# Minibinder design against the ribosomal processing cysteine protease Prp

The target was the ribosomal processing cysteine protease Prp from an Oscillospiraceae bacterium.

Target sequence: MITAVFYKKGSDFSGFRVSGHAGYDDHGFDIVCASVSSAVELTADLITDSFKFKAETEVADNAVTLKIAEISEENQKTASKIIEGLKVHLDFLGKSFERTIKTKISEV

Starting binder sequence: SSFIEIFSSAKSPEEKRRVASEFAEEAVEKIKKKLKKKKSKEKIDKLKEYAANLYEGAGAGILANKGVDAEKILKVIYDTIERFLKFLN

The predicted pose of the binder on its target:
């Protein structure tokens, strides 16, 4: 089971933590894990590399965490839309591959 | 007819979302045709929703940040849509 927690501050997404193991068969797991890893990498690269927004990132063996740091209100809204896109994608993957992905929102 | 020119001239947040959604739809349909993909309407509609969020966020971010490489950002978004369309089945 991959678990994706989306941090929300007020109406804005402020970060995420994606962790866990899909639990699908070996070939199906590779597809789900590859798609999740690609979406997470893109989201992080847009925020930190393309827009150069200040964010804390932590990469561990079994989890990726990104938390937006102090940035302008306009840039927070940009980051929020990009992070929301990740959630939409993971929600869709979880519908397509049952019992692989769980998403939740954590108010901060 | 660049996305940024049309997005910047939109007068309201609702109009900006509409412009982003239109460009997202065009991108998804063009890539779908290029890849000769036969996909369910539900899967395509979800990809368009994802793409619309990316275009809306990027549009707002590019307008707010004068130093960013807008064309590179938009290319990254387009390539991402293509990547996900290839995974969609």
């Amino acid at each position: 089971m991959i678990t994706a927690v989306f941090y929300k501050k007020g109406s804005d997404f402020s970060g995420f933590r994606v962790s866990g193991h899909a639990g699908y068969d070996d070939h199906g797991f590779d597809i789900v894990c590859a798609s999740v890893s690609s979406a997470v990498e893109l989201t992080a690269d847009l925020i930190t590399d393309s827009f150069k927004f200040k964010a804390e990132t932590e990469v561990a063996d079994n989890a990726v965490t990104l938390k937006i740091a102090e940035i302008s209100e306009e840039n927070q809204k940009t980051a929020s839309k990009i992070i929301e896109g990740l959630k939409v994608h993971l929600d869709f993957l979880g519908k397509s591959f049952e019992r692989t992905i769980k998403t939740k929102i954590s108010e901060v | 007819s660049s996305f940024i020119e049309i997005f910047s001239s939109a007068k309201s947040p609702e109009e900006k979302r509409r412009v982003a959604s239109e460009f997202a739809e065009e991108a998804v349909e063009k890539i779908k045709k290029k890849l000769k993909k036969k996909k369910s309407k539900e899967k395509i509609d979800k990809l368009k929703e994802y793409a619309a969020n990316l275009y809306e966020g990027a549009g707002a971010g590019i307008l707010a940040n004068k130093g960013v490489d807008a064309e590179k950002i938009l290319k990254v978004i387009y390539d991402t849509i293509e990547r996900f369309l290839k995974f969609l089945n």

All structures and binding outcomes described here were predicted by computation, and none was measured in an experiment.

## Binder positions on helices 3 and 4

The first design put isoleucine in place of Gly61, on the binder's helix 3, and was computed to be unfavorable relative to the starting sequence. Neither binder could be placed reliably on the target, so no contacts explained the difference. The starting sequence remained the template, the best design so far and the basis for the next mutation.

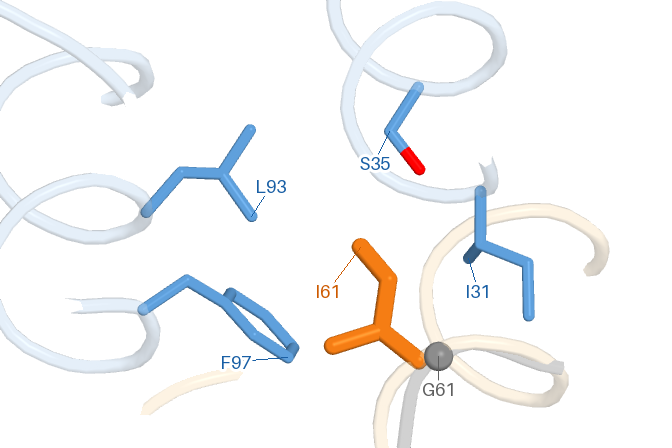
Isoleucine (orange) in place of binder Gly61 (gray), with the old binder laid onto the new pose and target Ile31, Ser35, Leu93 and Phe97 in blue. These views use one predicted model apiece and draw its polar contacts as dashes; the discussion ignores those that don't recur across predictions.

Alanine in place of Gly61 was also expected to hurt. The binding mode was again uncertain, leaving it unclear why even a methyl group fared worse than glycine.

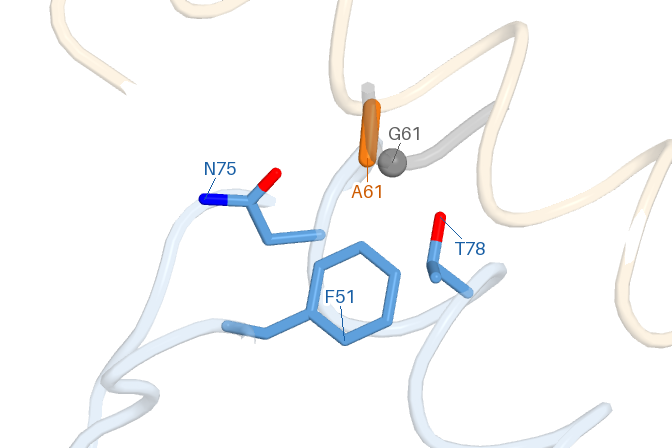
Alanine in place of binder Gly61, with target Phe51, Asn75 and Thr78.

Pairing alanine in place of Gly61 with alanine in place of Phe84, on helix 4, gave an unfavorable prediction. With no dependable model of the complex, the loss of the aromatic ring could not be interpreted.

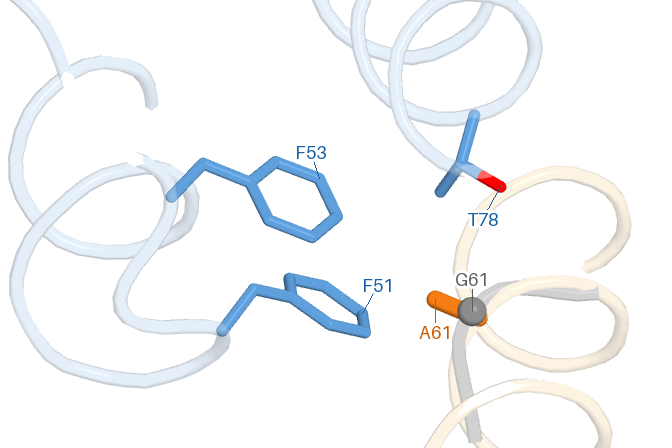
Alanine in place of binder Gly61, with target Phe51, Phe53 and Thr78.

Glutamate in place of Lys46, together with leucine in place of Val76, was computed to be favorable. The binder now had a defined position on the target. On helix 3, Glu46 lay against the target's Phe92 and formed a salt bridge with its Lys95, which the original lysine might have repelled. On helix 4, Leu76 grazed the target's Leu42 and Ser50. Neither mutation was tested alone, so the credit belonged to the pair, and both entered the template.

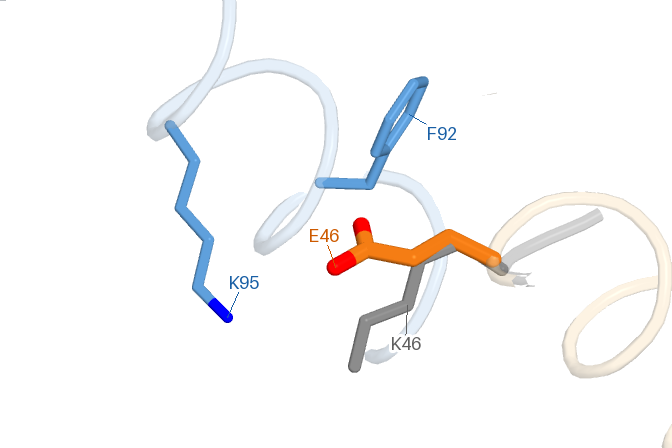
Glutamate in place of binder Lys46, with target Phe92 and Lys95.

## Around the target's Phe51

A design with phenylalanine in place of both Val68 and Leu76 was expected to hurt badly. In the template, the loop residue Val68 rested on the target's Phe51, while Leu76 lightly met the target's Leu42 and Ser50. The mutant had no reliable placement. The rings may have been too bulky, though either one could have been responsible.

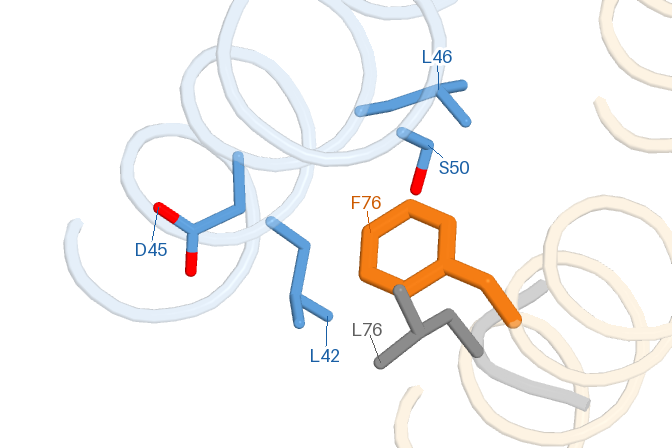
Phenylalanine in place of binder Leu76, with target Leu42, Asp45, Leu46 and Ser50.

Arginine in place of Ala58, on helix 3, was computed to be strongly unfavorable. Alanine had just reached the target's Phe51, and with arginine the binding mode became uncertain. A long, charged side chain was probably hard to accommodate beside this nonpolar surface.

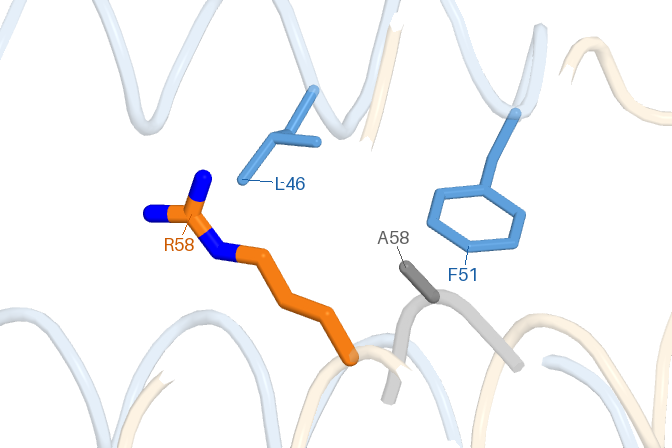
Arginine in place of binder Ala58, with target Leu46 and Phe51.

## Helix 3 near the target's Thr78, Lys81 and Phe51

With glutamate in place of Gly57, the prediction was highly unfavorable. The glycine had skimmed the target's Thr78, Lys81 and Ile82, whereas the mutant could not be positioned with confidence. Although that lysine offered an opposite charge, there was likely too little room between the helices for glutamate.

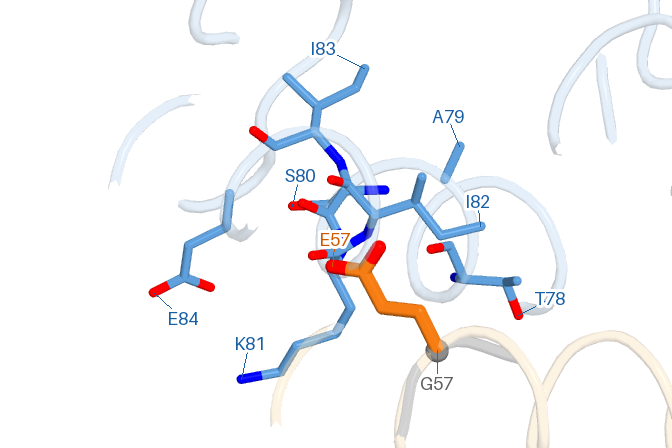
Glutamate in place of binder Gly57, laid onto the earlier design's pose, with target residues Thr78 through Glu84.

Methionine in place of Glu56 was expected to hurt. Both side chains lay against the target's Lys81, but only glutamate could form a salt bridge with it. Another bridge, from binder Lys72 to target Asp49, also disappeared. Packing alone apparently did not make up for the lost charge pairing.

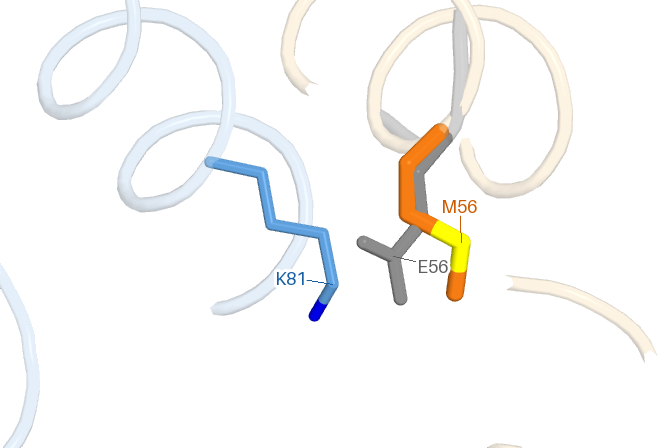
Methionine in place of binder Glu56, with target Lys81.

Alanine in place of both Gly61 and Phe84, now tried on the template carrying Glu46 and Leu76, was computed to be very unfavorable. Gly61 had brushed the target's Phe51 and Thr78, and Phe84 had packed against its Ala39 and His89. The double mutant lost its defined placement. Crowding at position 61, a cavity at position 84, or both could have accounted for this.

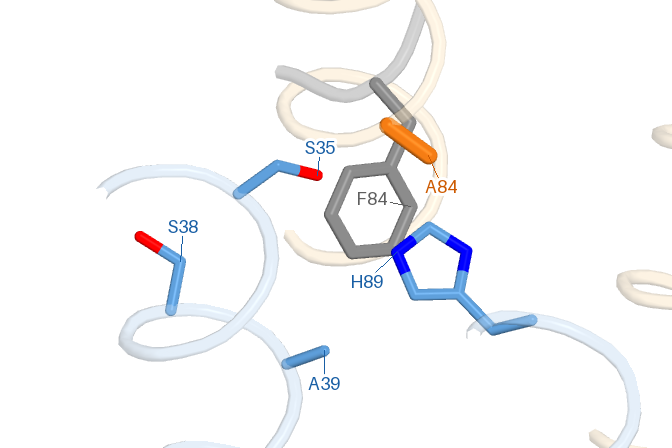
Alanine in place of binder Phe84, with target Ser35, Ser38, Ala39 and His89.

Leucine in place of Ala60 was expected to help greatly, and this design became the template. Alanine had made glancing contact with the target's Thr78, and leucine added an equally light touch on its Lys81. Farther away, binder Glu46 gained packing and a hydrogen bond with target His89, and binder Ile77 settled against target Leu46. Binder Lys72 lost its salt bridge to target Asp49, and binder Leu88 its packing on target Phe92. The local contacts hardly explained so large a gain, which may have reflected a shift in how the whole binder sat.

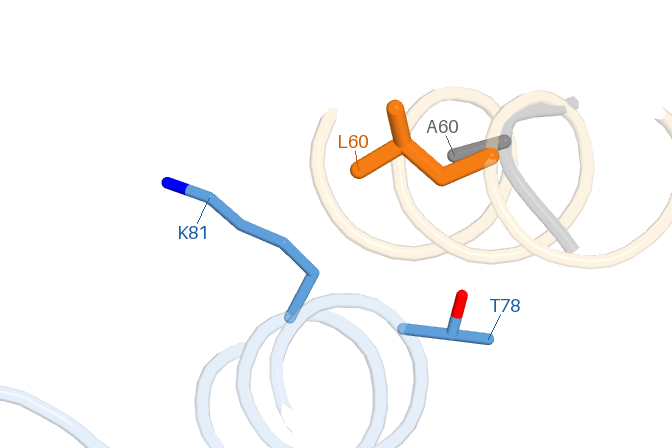
Leucine in place of binder Ala60, with target Thr78 and Lys81.

The design with methionine in place of Ile62 was computed to be unfavorable. Isoleucine had packed against the target's Phe51, which methionine only grazed. The branched, less flexible side chain seemed to fit the ring better.

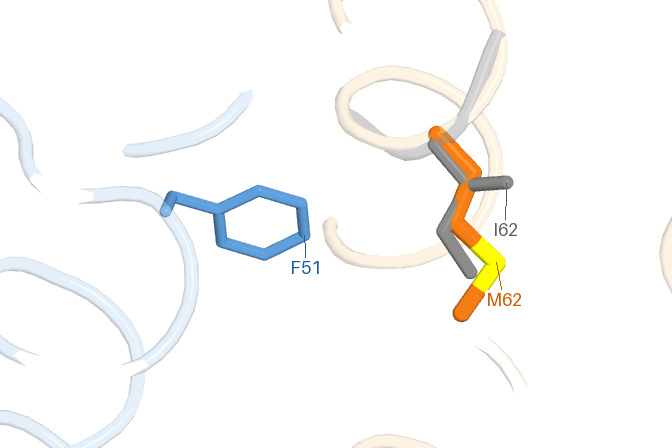
Methionine in place of binder Ile62, with target Phe51.

Threonine in place of Gly57 was expected to hurt considerably. It pressed against the target's Lys81 and Ile82, which glycine had only skimmed. Binder Lys72 regained its bridge to target Asp49, and binder Arg17 no longer sat near the like charge of target Lys81, but binder Glu46 lost its hydrogen bond and packing with target His89. Taken with the glutamate result, this suggested that added bulk at position 57 disturbed the seating of helix 3, even when it made more local contact.

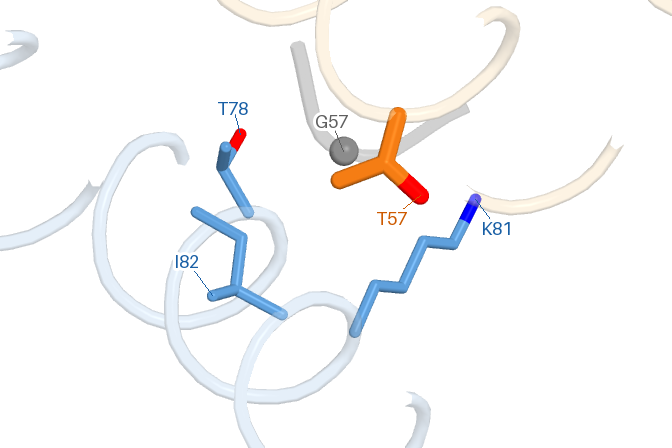
Threonine in place of binder Gly57, with target Thr78, Lys81 and Ile82.

## Around the target's Ala39, His89 and Phe92

Isoleucine in place of Phe84 was computed to be favorable and was carried into the template. It kept the ring's contacts with the target's Ser38, Ala39 and His89 while giving up the one with Ser35. In addition, binder Tyr50 now reached target Ala39, and binder Thr80 met target Ser38. A smaller but still substantial hydrophobic side chain may have let its neighbors approach more closely. Alanine might have been too small, but it was never tested here alone.

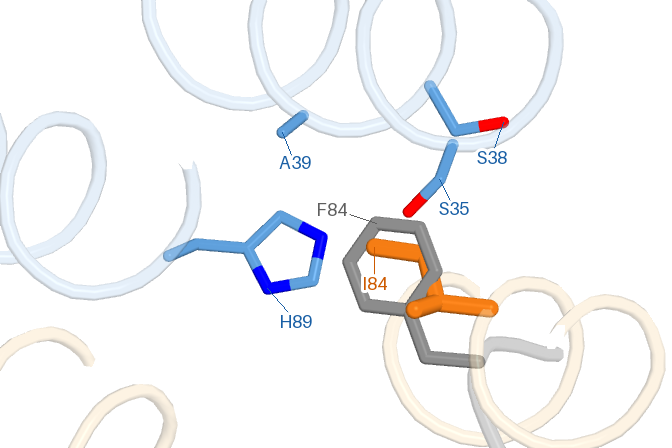
Isoleucine in place of binder Phe84, with target Ser35, Ser38, Ala39 and His89.

The prediction for leucine in place of Tyr50, on helix 3, was strongly unfavorable. Tyrosine had spanned the target's Ala39, Gly85 and His89, and leucine retained only the latter two. New packing between binder Leu54 and target Ile82 did not compensate, suggesting that the site needed the reach or flat face of the ring.

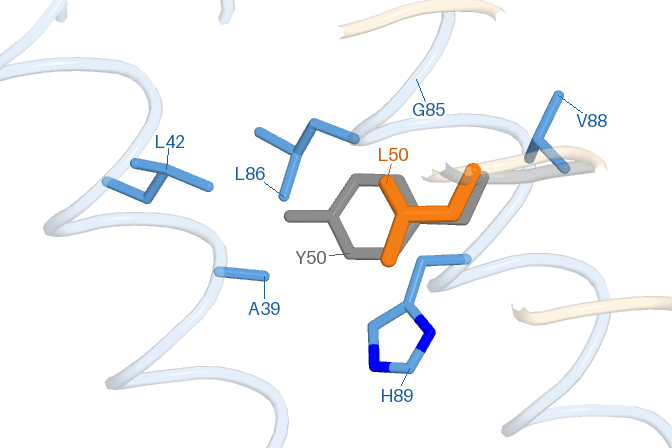
Leucine in place of binder Tyr50, with target residues including Ala39, Gly85 and His89.

Asparagine in place of Leu47, combined with leucine in place of Val68, was expected to hurt severely. Leu47, on helix 3, had lightly touched the target's His89, and Val68 had rested on its Phe51. The mutant had no dependable binding mode. Asparagine is polar and a poor helix former, while leucine may have crowded the loop, as phenylalanine might have earlier. The two effects could not be separated.

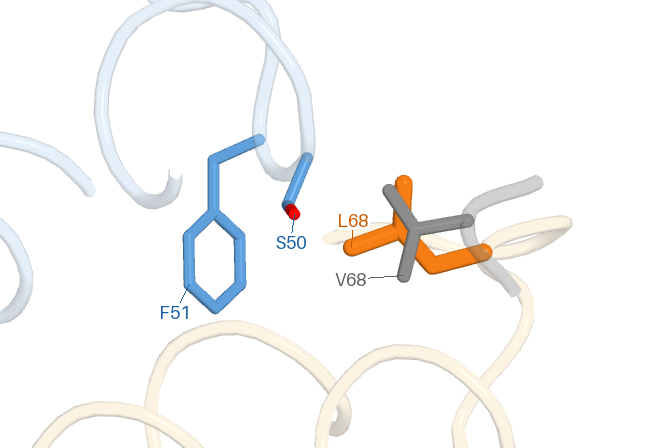
Leucine in place of binder Val68, with target Ser50 and Phe51.

Tyrosine in place of Glu46, with alanine in place of Leu54, was computed to be highly unfavorable. Tyrosine still lay against the target's Phe92 but carried no negative charge. Leu54 had packed against the target's Leu42, whereas alanine made no consistent contact. Binder Tyr50 also lost target Ala39, although binder Phe87 gained target Ser35. A hollow at position 54 was a plausible cause, but the change at 46 could also have contributed.

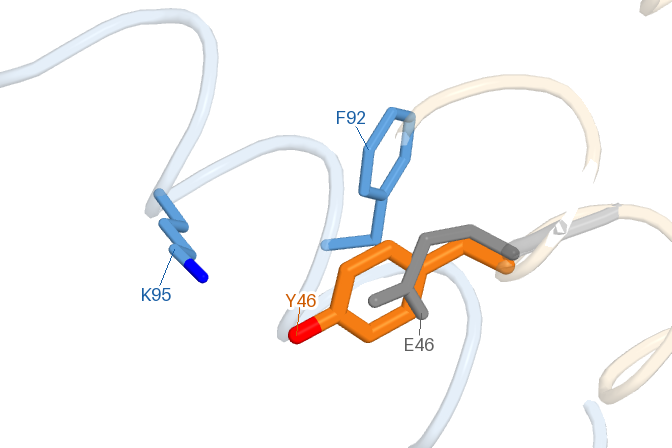
Tyrosine in place of binder Glu46, with target Phe92 and Lys95.

## The interface as a whole

The best design carried glutamate in place of Lys46, leucine in place of both Ala60 and Val76, and isoleucine in place of Phe84. It was computed to be far more favorable than the starting binder, and its interface was modelled with confidence.

Final binder sequence: SSFIEIFSSAKSPEEKRRVASEFAEEAVEKIKKKLKKKKSKEKIDELKEYAANLYEGAGLGILANKGVDAEKILKLIYDTIERILKFLN

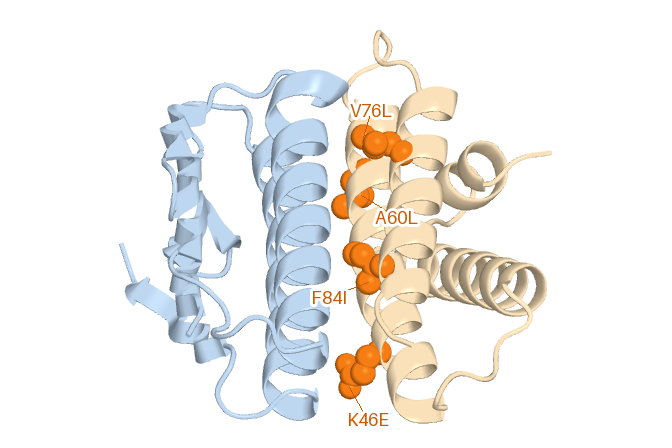
The whole final complex, with the target pale blue, the binder pale orange and the side chains that differ from the start as orange spheres.

The predictions favored a largely hydrophobic face on binder helices 3 and 4. Binder Leu54, Leu76 and Thr80 covered target Leu42, binder Ile77 met target Leu46, and binder Ile62, Val68 and Ile73 gathered around target Phe51. Beside the target's Ala39 and His89, the preferred binder residues were an aromatic tyrosine at 50 and a medium-sized isoleucine at 84. Near the target's Thr78, leucine was favored at 60 and glycine at 57 and 61, with the Gly61 backbone hydrogen bonding to that threonine.

Polar contacts completed the modelled interface. Binder Glu56 paired with target Lys81, binder Arg83 engaged target Glu41 and Ser38, and binder Asn65 hydrogen bonded to target Asn75. Binder Glu46 kept its packing on target Phe92, though its earlier links to target Lys95 and His89 did not persist.

The predictions disfavored added bulk at binder positions 57 and 61, arginine at 58, methionine at 56 or 62, and a shorter aliphatic side chain at 50. Larger residues at 68 and alanine at 54 or 84 appeared only in unfavorable double mutants, so the case for avoiding them was less certain.